Shaping a nanobody against a DUF1934 protein

A phenylalanine on one of the target's strands lies beneath the nanobody's CDR2 loop, in a site where hydrophobic side chains sit alongside acidic ones. The target is a DUF1934 domain-containing protein from a Tissierellia bacterium. All structures and binding effects here are computed predictions, not laboratory measurements.

Target sequence: MKSKVLIHMETVFDKNGEFEDRMVFFTEGEMEKCAGAYCYHYDESALYPSSEELVGMLEIGDGYVTRSVSGMESYVMHFREHHRDRVVLDSDYGPLKLTLLTEKIDSNLVEGLGKVKLTYQVIFAQTNKMMNEITITIEGQKQ

Starting nanobody: EVQLVESGGGLVQAGGSLRLSCVASGITIRISFMAWYRQPPGNERDWVATIYGDNPDYADSVKGRFTVSRDNAKNTLYLQMNSLEPEDTATYYCWDYQRKIWGQGTLVTVSS

Residues are numbered sequentially along each chain, without an antibody numbering scheme. Every edit is in the binder and is made on the best design so far.

1. What does I31A do in CDR1, where the isoleucine rests against target F13, D14, F19 and M130? The mutant scores far above the starting design and becomes the best design so far. Alanine only grazes those residues, but binder T28, Y52 and N72 gain packing on target D21, V122 and F19, respectively. The smaller side chain probably lets its surroundings settle closer.

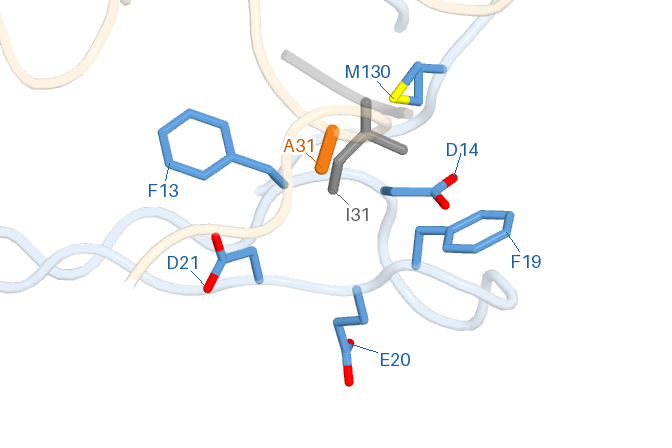
I31A near target F13, D14, F19 and M130, with the old side chain gray, the new one orange and target residues blue. These views use one predicted model apiece and draw its polar contacts as dashes; the description keeps to bonds found in a majority of the models.

2. How does CDR2 respond to Y52F, N55R and P56L? Y52 packs on target V122, F124 and M130 and makes a backbone hydrogen bond to N128; N55 meets target A125 and N128; P56 has no steady partner. The mutant is predicted to bind more weakly and is dropped. Its pose changes, with F52 on target D14, F19 and M130 and R55 bonding to the target K129 backbone. Leaving the F124 patch may be the cost.

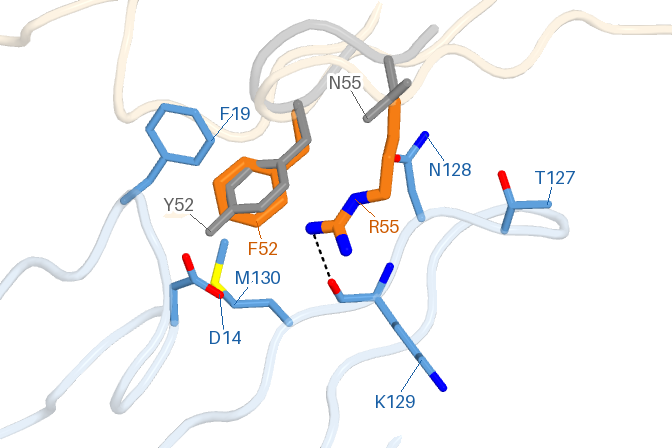
Y52F and N55R near target D14, F19, K129 and M130, with the old binder laid onto the new pose.

3. What about Y52M and N55Q at the same patch, plus Q98M, whose glutamine touches target F13? This mutant comes out far behind in the prediction. M98 still meets F13, but M52 keeps only target F124 and Q55 merely brushes A125. A thinner CDR2 interface is a plausible cause, though no edit is isolated.

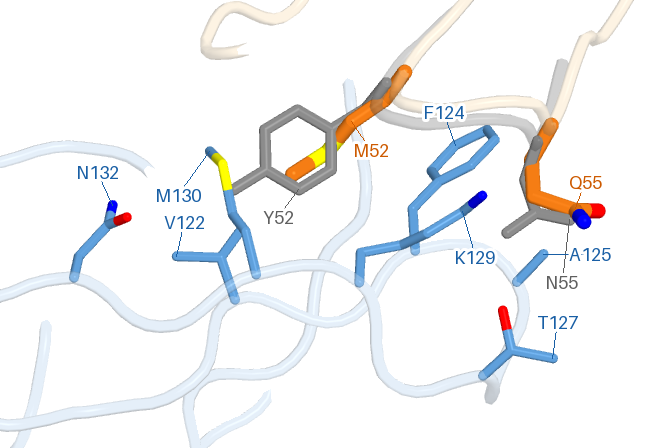
Y52M and N55Q near target V122, F124, A125 and M130.

4. What follows from G53A, Y97I and R99T? G53 skims target N128 and M130, and Y97 lies on target L96. R99 forms a salt bridge with target D21, bonds to the R22 backbone and packs on M23. The mutant is far inferior by the score, and the model cannot place it reliably. Threonine lacks arginine's reach and charge, which makes R99T one suspect.

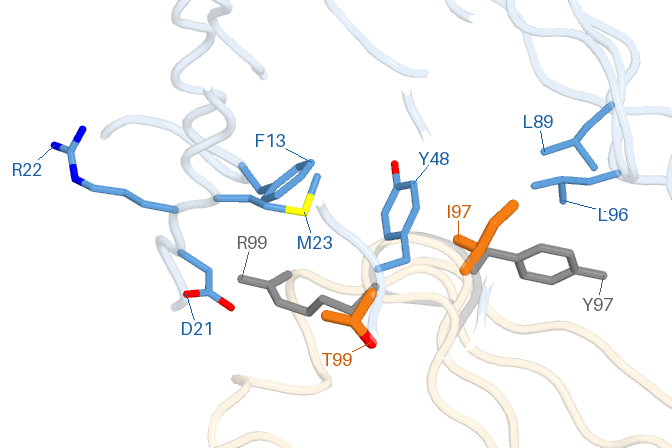
R99T and Y97I near target D21, R22, M23 and L96, with the mutant laid onto the earlier pose.

5. How do F33L, Y52G and D57P fare? F33 covers target L96, L98, V122 and F124, Y52 shares the last two, and D57 grazes F124. The mutant scores far below the best design so far. P57 packs on F124, but L33 trades V122 and F124 for target M130, and G52 makes only faint contact. Removing two rings probably leaves this hydrophobic surface underfilled.

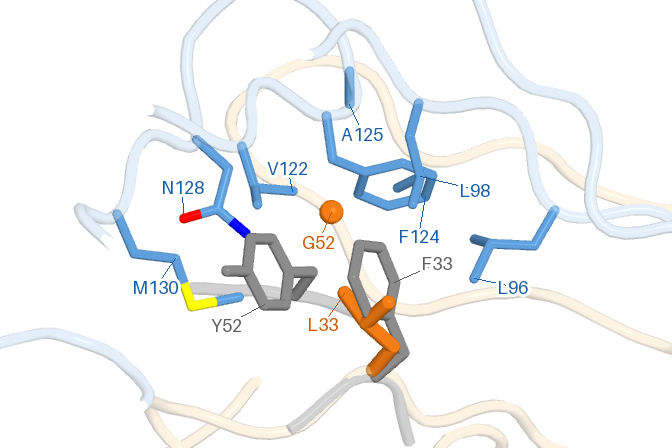
F33L and Y52G near target L96, L98, V122 and F124.

6. What happens with F33Y, Y97W and K100R? F33 and Y97 share target L96, while K100 packs on target Y48 and L54 and pairs with E73. The mutant comes out behind in the prediction. W97 adds target Y75 and L89, and Y33 bonds to the target K97 backbone, but Y33 loses V122 and F124, and R100 loses L54 while keeping the salt bridge. The lost packing may outweigh the gains.

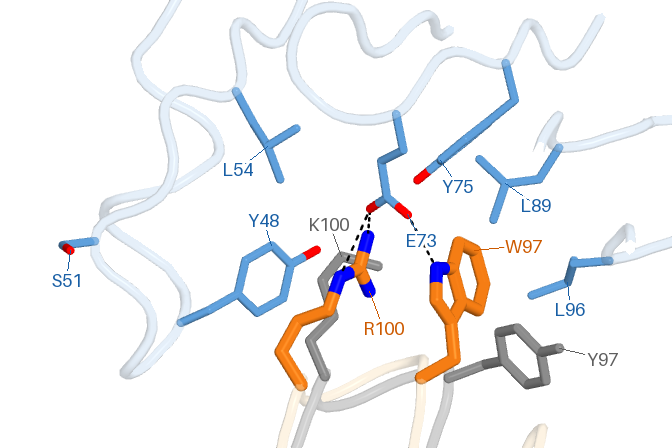
K100R and Y97W near target Y48, E73, Y75, L89 and L96.

7. What does K100L do alone, replacing the lysine that meets target Y48, L54 and E73? Predicted binding is far weaker. The pose shifts, and leucine lands on target Y75 and L89. Lysine seems suited to its original spot because its carbon chain packs while its charged tip pairs with the glutamate; leucine can only pack.

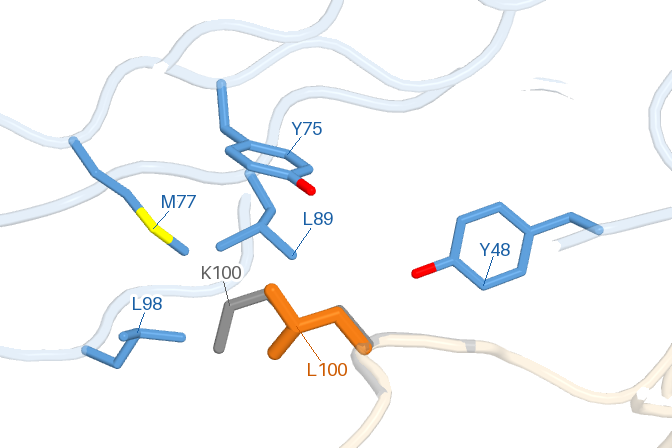
K100L near target Y48, Y75 and L89, with the old binder laid onto the new pose.

8. What comes of R30Y, Y52L and Y97E? R30 touches target F19, Y52 lies on target V122, F124 and M130, and Y97 on target L96. The mutant is superior by the score, and all three edits are carried forward. Y30 spans target D14, F19 and M130, L52 keeps the tyrosine's contacts, and E97 still touches L96, though it sits near the like charge of target E73. The wider reach of Y30 may help, but the credit cannot be divided.

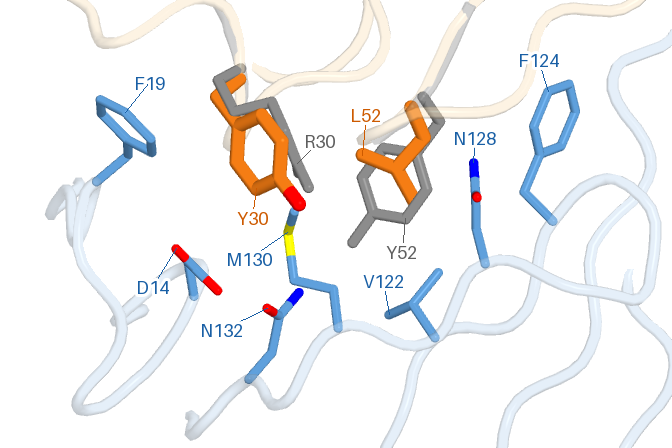
Y52L and R30Y near target D14, F19, V122, F124 and M130.

9. How does CDR1 take I27M, T28V and F33M? I27 grazes target D21, T28 packs on target F19 and hydrogen-bonds to D21, and F33 covers the patch from target L96 to F124. The score is about level, so the edits are not kept. V28 retains the backbone bond to D21 but loses the side-chain one. M33 gives up target V122, while binder T50 picks up L96. Other hydrophobic shapes appear tolerable here, at least together.

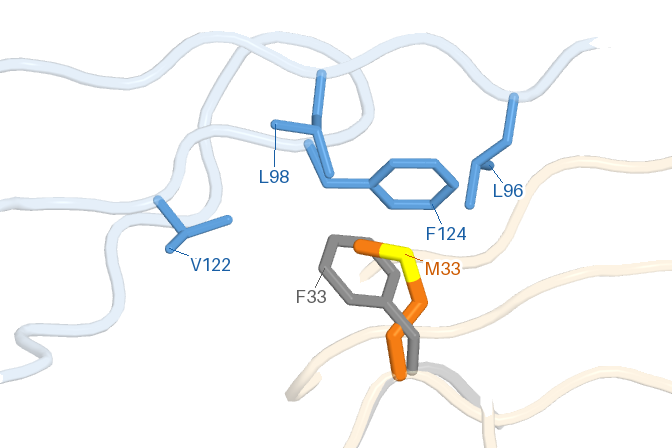
F33M near target L96, L98, V122 and F124.

10. What does L52F do to the position that fills the space by target V122, F124 and M130? The mutant scores below the best design so far. Phenylalanine keeps those partners and the backbone bond to target N128, though binder Y30 loses target D14. Leucine may simply fit better, but the contacts do not clearly explain the drop.

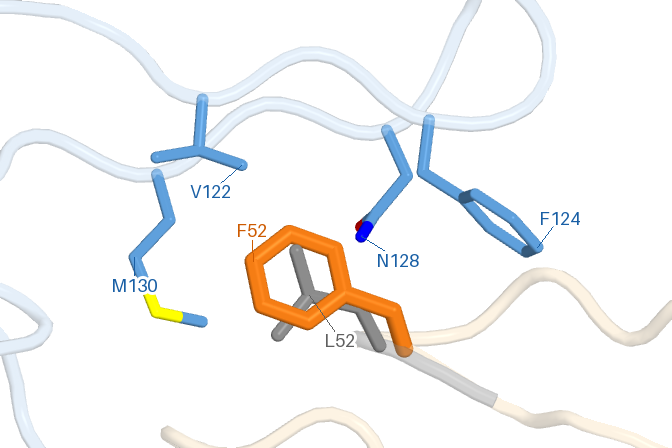
L52F near target V122, F124, N128 and M130.

11. And D54E, E97D and R99T? Binder D54 brushes target N128, E97 lies by target E73 and L96, and R99 holds target D21, R22 and M23. The mutant is predicted to bind far more weakly, with no dependable pose. R99T is shared with mutant 4, which strengthens the suspicion that the arginine is an anchor, although neither mutant isolates it.

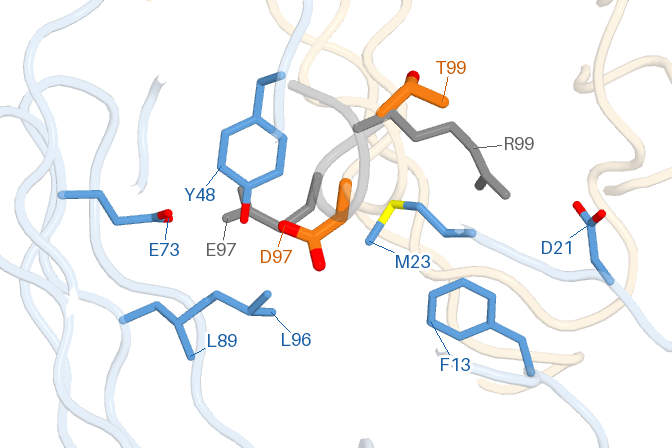
E97D and R99T near target D21, M23, E73 and L96, with the mutant laid onto the earlier pose.

12. What is the effect of Y30F, which takes the hydroxyl off the ring touching target D14, F19 and M130? The mutant falls far behind in the prediction. F30 packs on F19 alone. The hydroxyl may help seat the ring at this partly polar edge, though no specific hydrogen bond is evident.

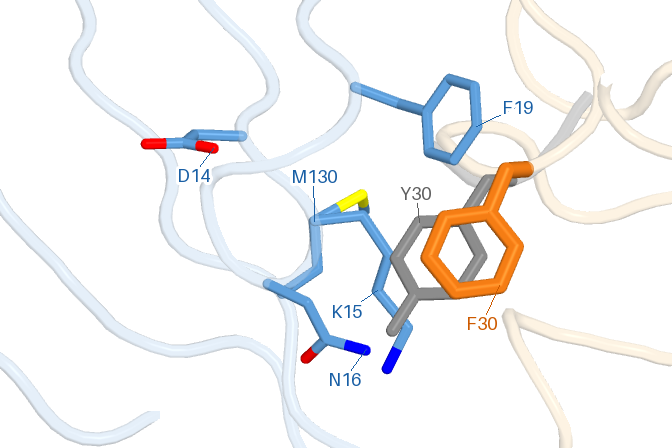
Y30F near target D14, F19 and M130.

13. What changes with D57E, where the aspartate now rests on target F124? The score hardly moves, and the best design so far stands. The longer glutamate adds target A125, while binder Y30 loses target D14. These small changes may cancel, or may matter little.

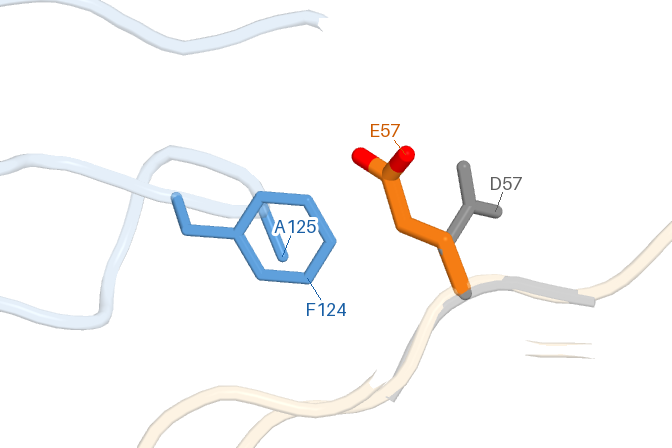
D57E near target F124 and A125.

14. How does D57E perform alongside N55G and Q98N? D57 touches target F124, N55 bonds to target T127 and packs on N128, and Q98 touches target F13. The mutant is predicted to bind more tightly and becomes the best design so far. E57 again adds target A125, N98 stays on F13, and G55 makes only light contact. Since D57E alone is neutral, the gain probably involves another edit; glycine might ease the CDR2 turn.

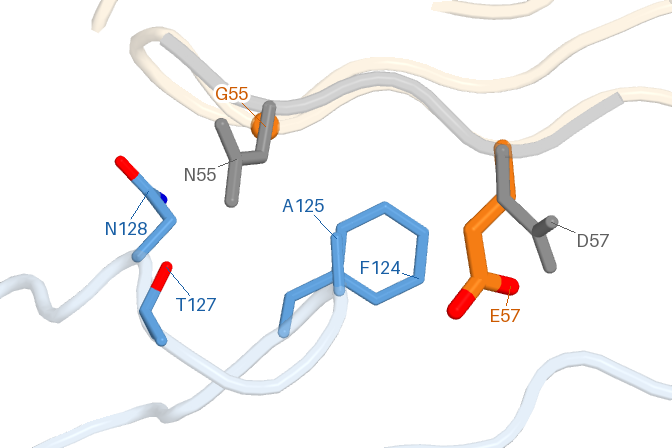
N55G and D57E near target F124, A125, T127 and N128.

15. What does G55L do where glycine skims target F124, A125 and N128? The mutant is inferior by the score and is set aside. Leucine grazes the same residues and target T127 without packing firmly. It likely costs backbone freedom and buries little in return.

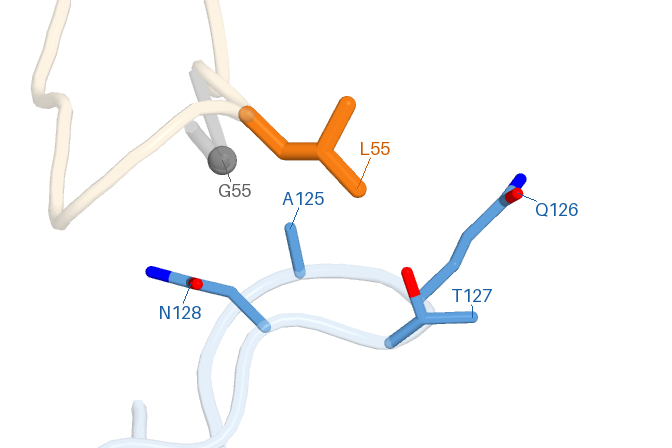
G55L near target A125, T127 and N128.

16. How does I27W fare at a position that only brushes target D21? It scores about the same and is not adopted. Tryptophan also just brushes D21, suggesting that it lies mostly outside the interface. Binder A31 gains target M130, while T28 loses its packing and backbone bond with D21.

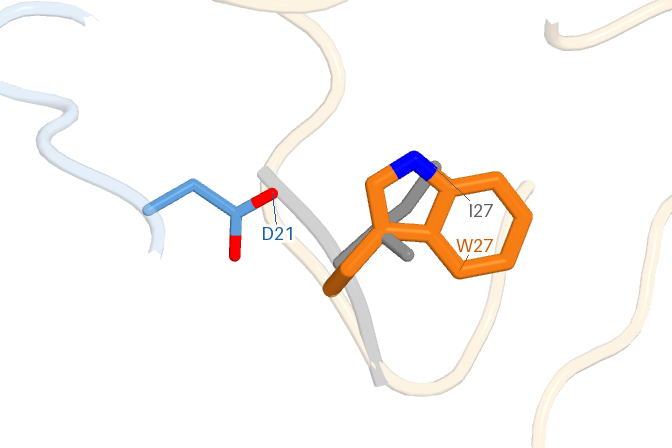
I27W near target D21.

17. What results from T50Y, L52V and E57V? All three original residues touch target F124, with L52 also on V122 and M130, and E57 on A125. The mutant scores far below the best design so far. Y50 adds target L96, but V52 loses V122 and the backbone bond to target N128, and V57 loses A125. Valine may be too short at 52, or the new ring may crowd the patch.

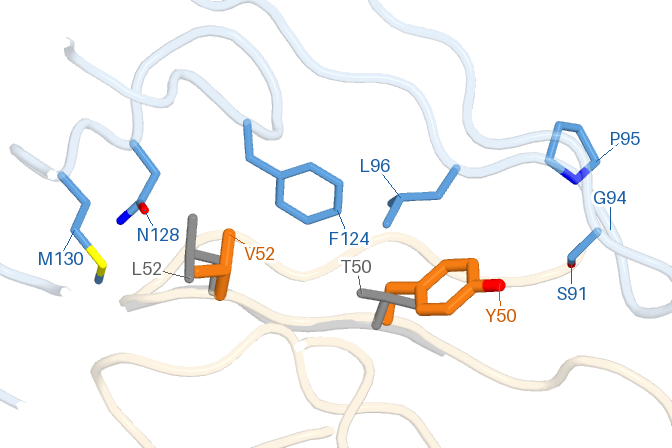
L52V and T50Y near target L96, F124, N128 and M130.

The best design overall is mutant 14, carrying R30Y, I31A, Y52L, N55G, D57E, Y97E and Q98N. It scores far above the start, and its modelled interface is confident.

Final nanobody: EVQLVESGGGLVQAGGSLRLSCVASGITIYASFMAWYRQPPGNERDWVATILGDGPEYADSVKGRFTVSRDNAKNTLYLQMNSLEPEDTATYYCWDENRKIWGQGTLVTVSS

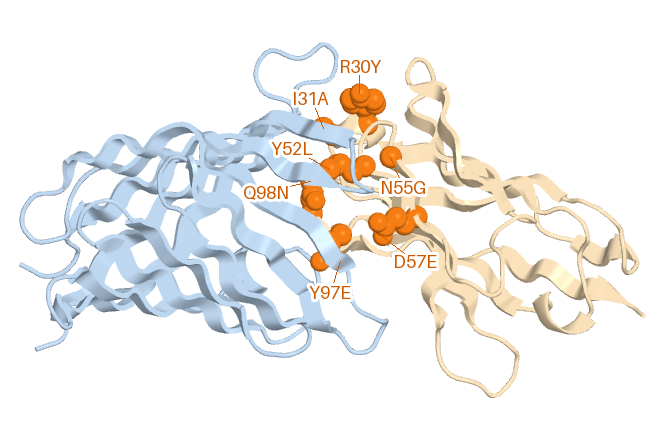
The whole final complex, with the target pale blue, the binder pale orange and side chains that differ from the start as orange spheres.

What does this target want from a binder? The predictions favor hydrophobic cover over target L96, L98, V122, F124 and M130, supplied by binder F33 and L52. Near target F13, D14 and F19, they favor tyrosine at binder position 30 and a small alanine at 31. They also favor long, positive CDR3 side chains: K100 against target E73 and, on less direct evidence, R99 against target D21. Binder framework residues Y37, R45 and W102 complete the interface around target Y93.

Binder positions 27 and 57 tolerate the changes to tryptophan and glutamate, respectively, while 55 does better as glycine than as leucine. The predictions argue against phenylalanine at 30 or 52, isoleucine at 31 and leucine at 100, and, from combined edits only, against shortening R99 or going smaller than leucine at 52.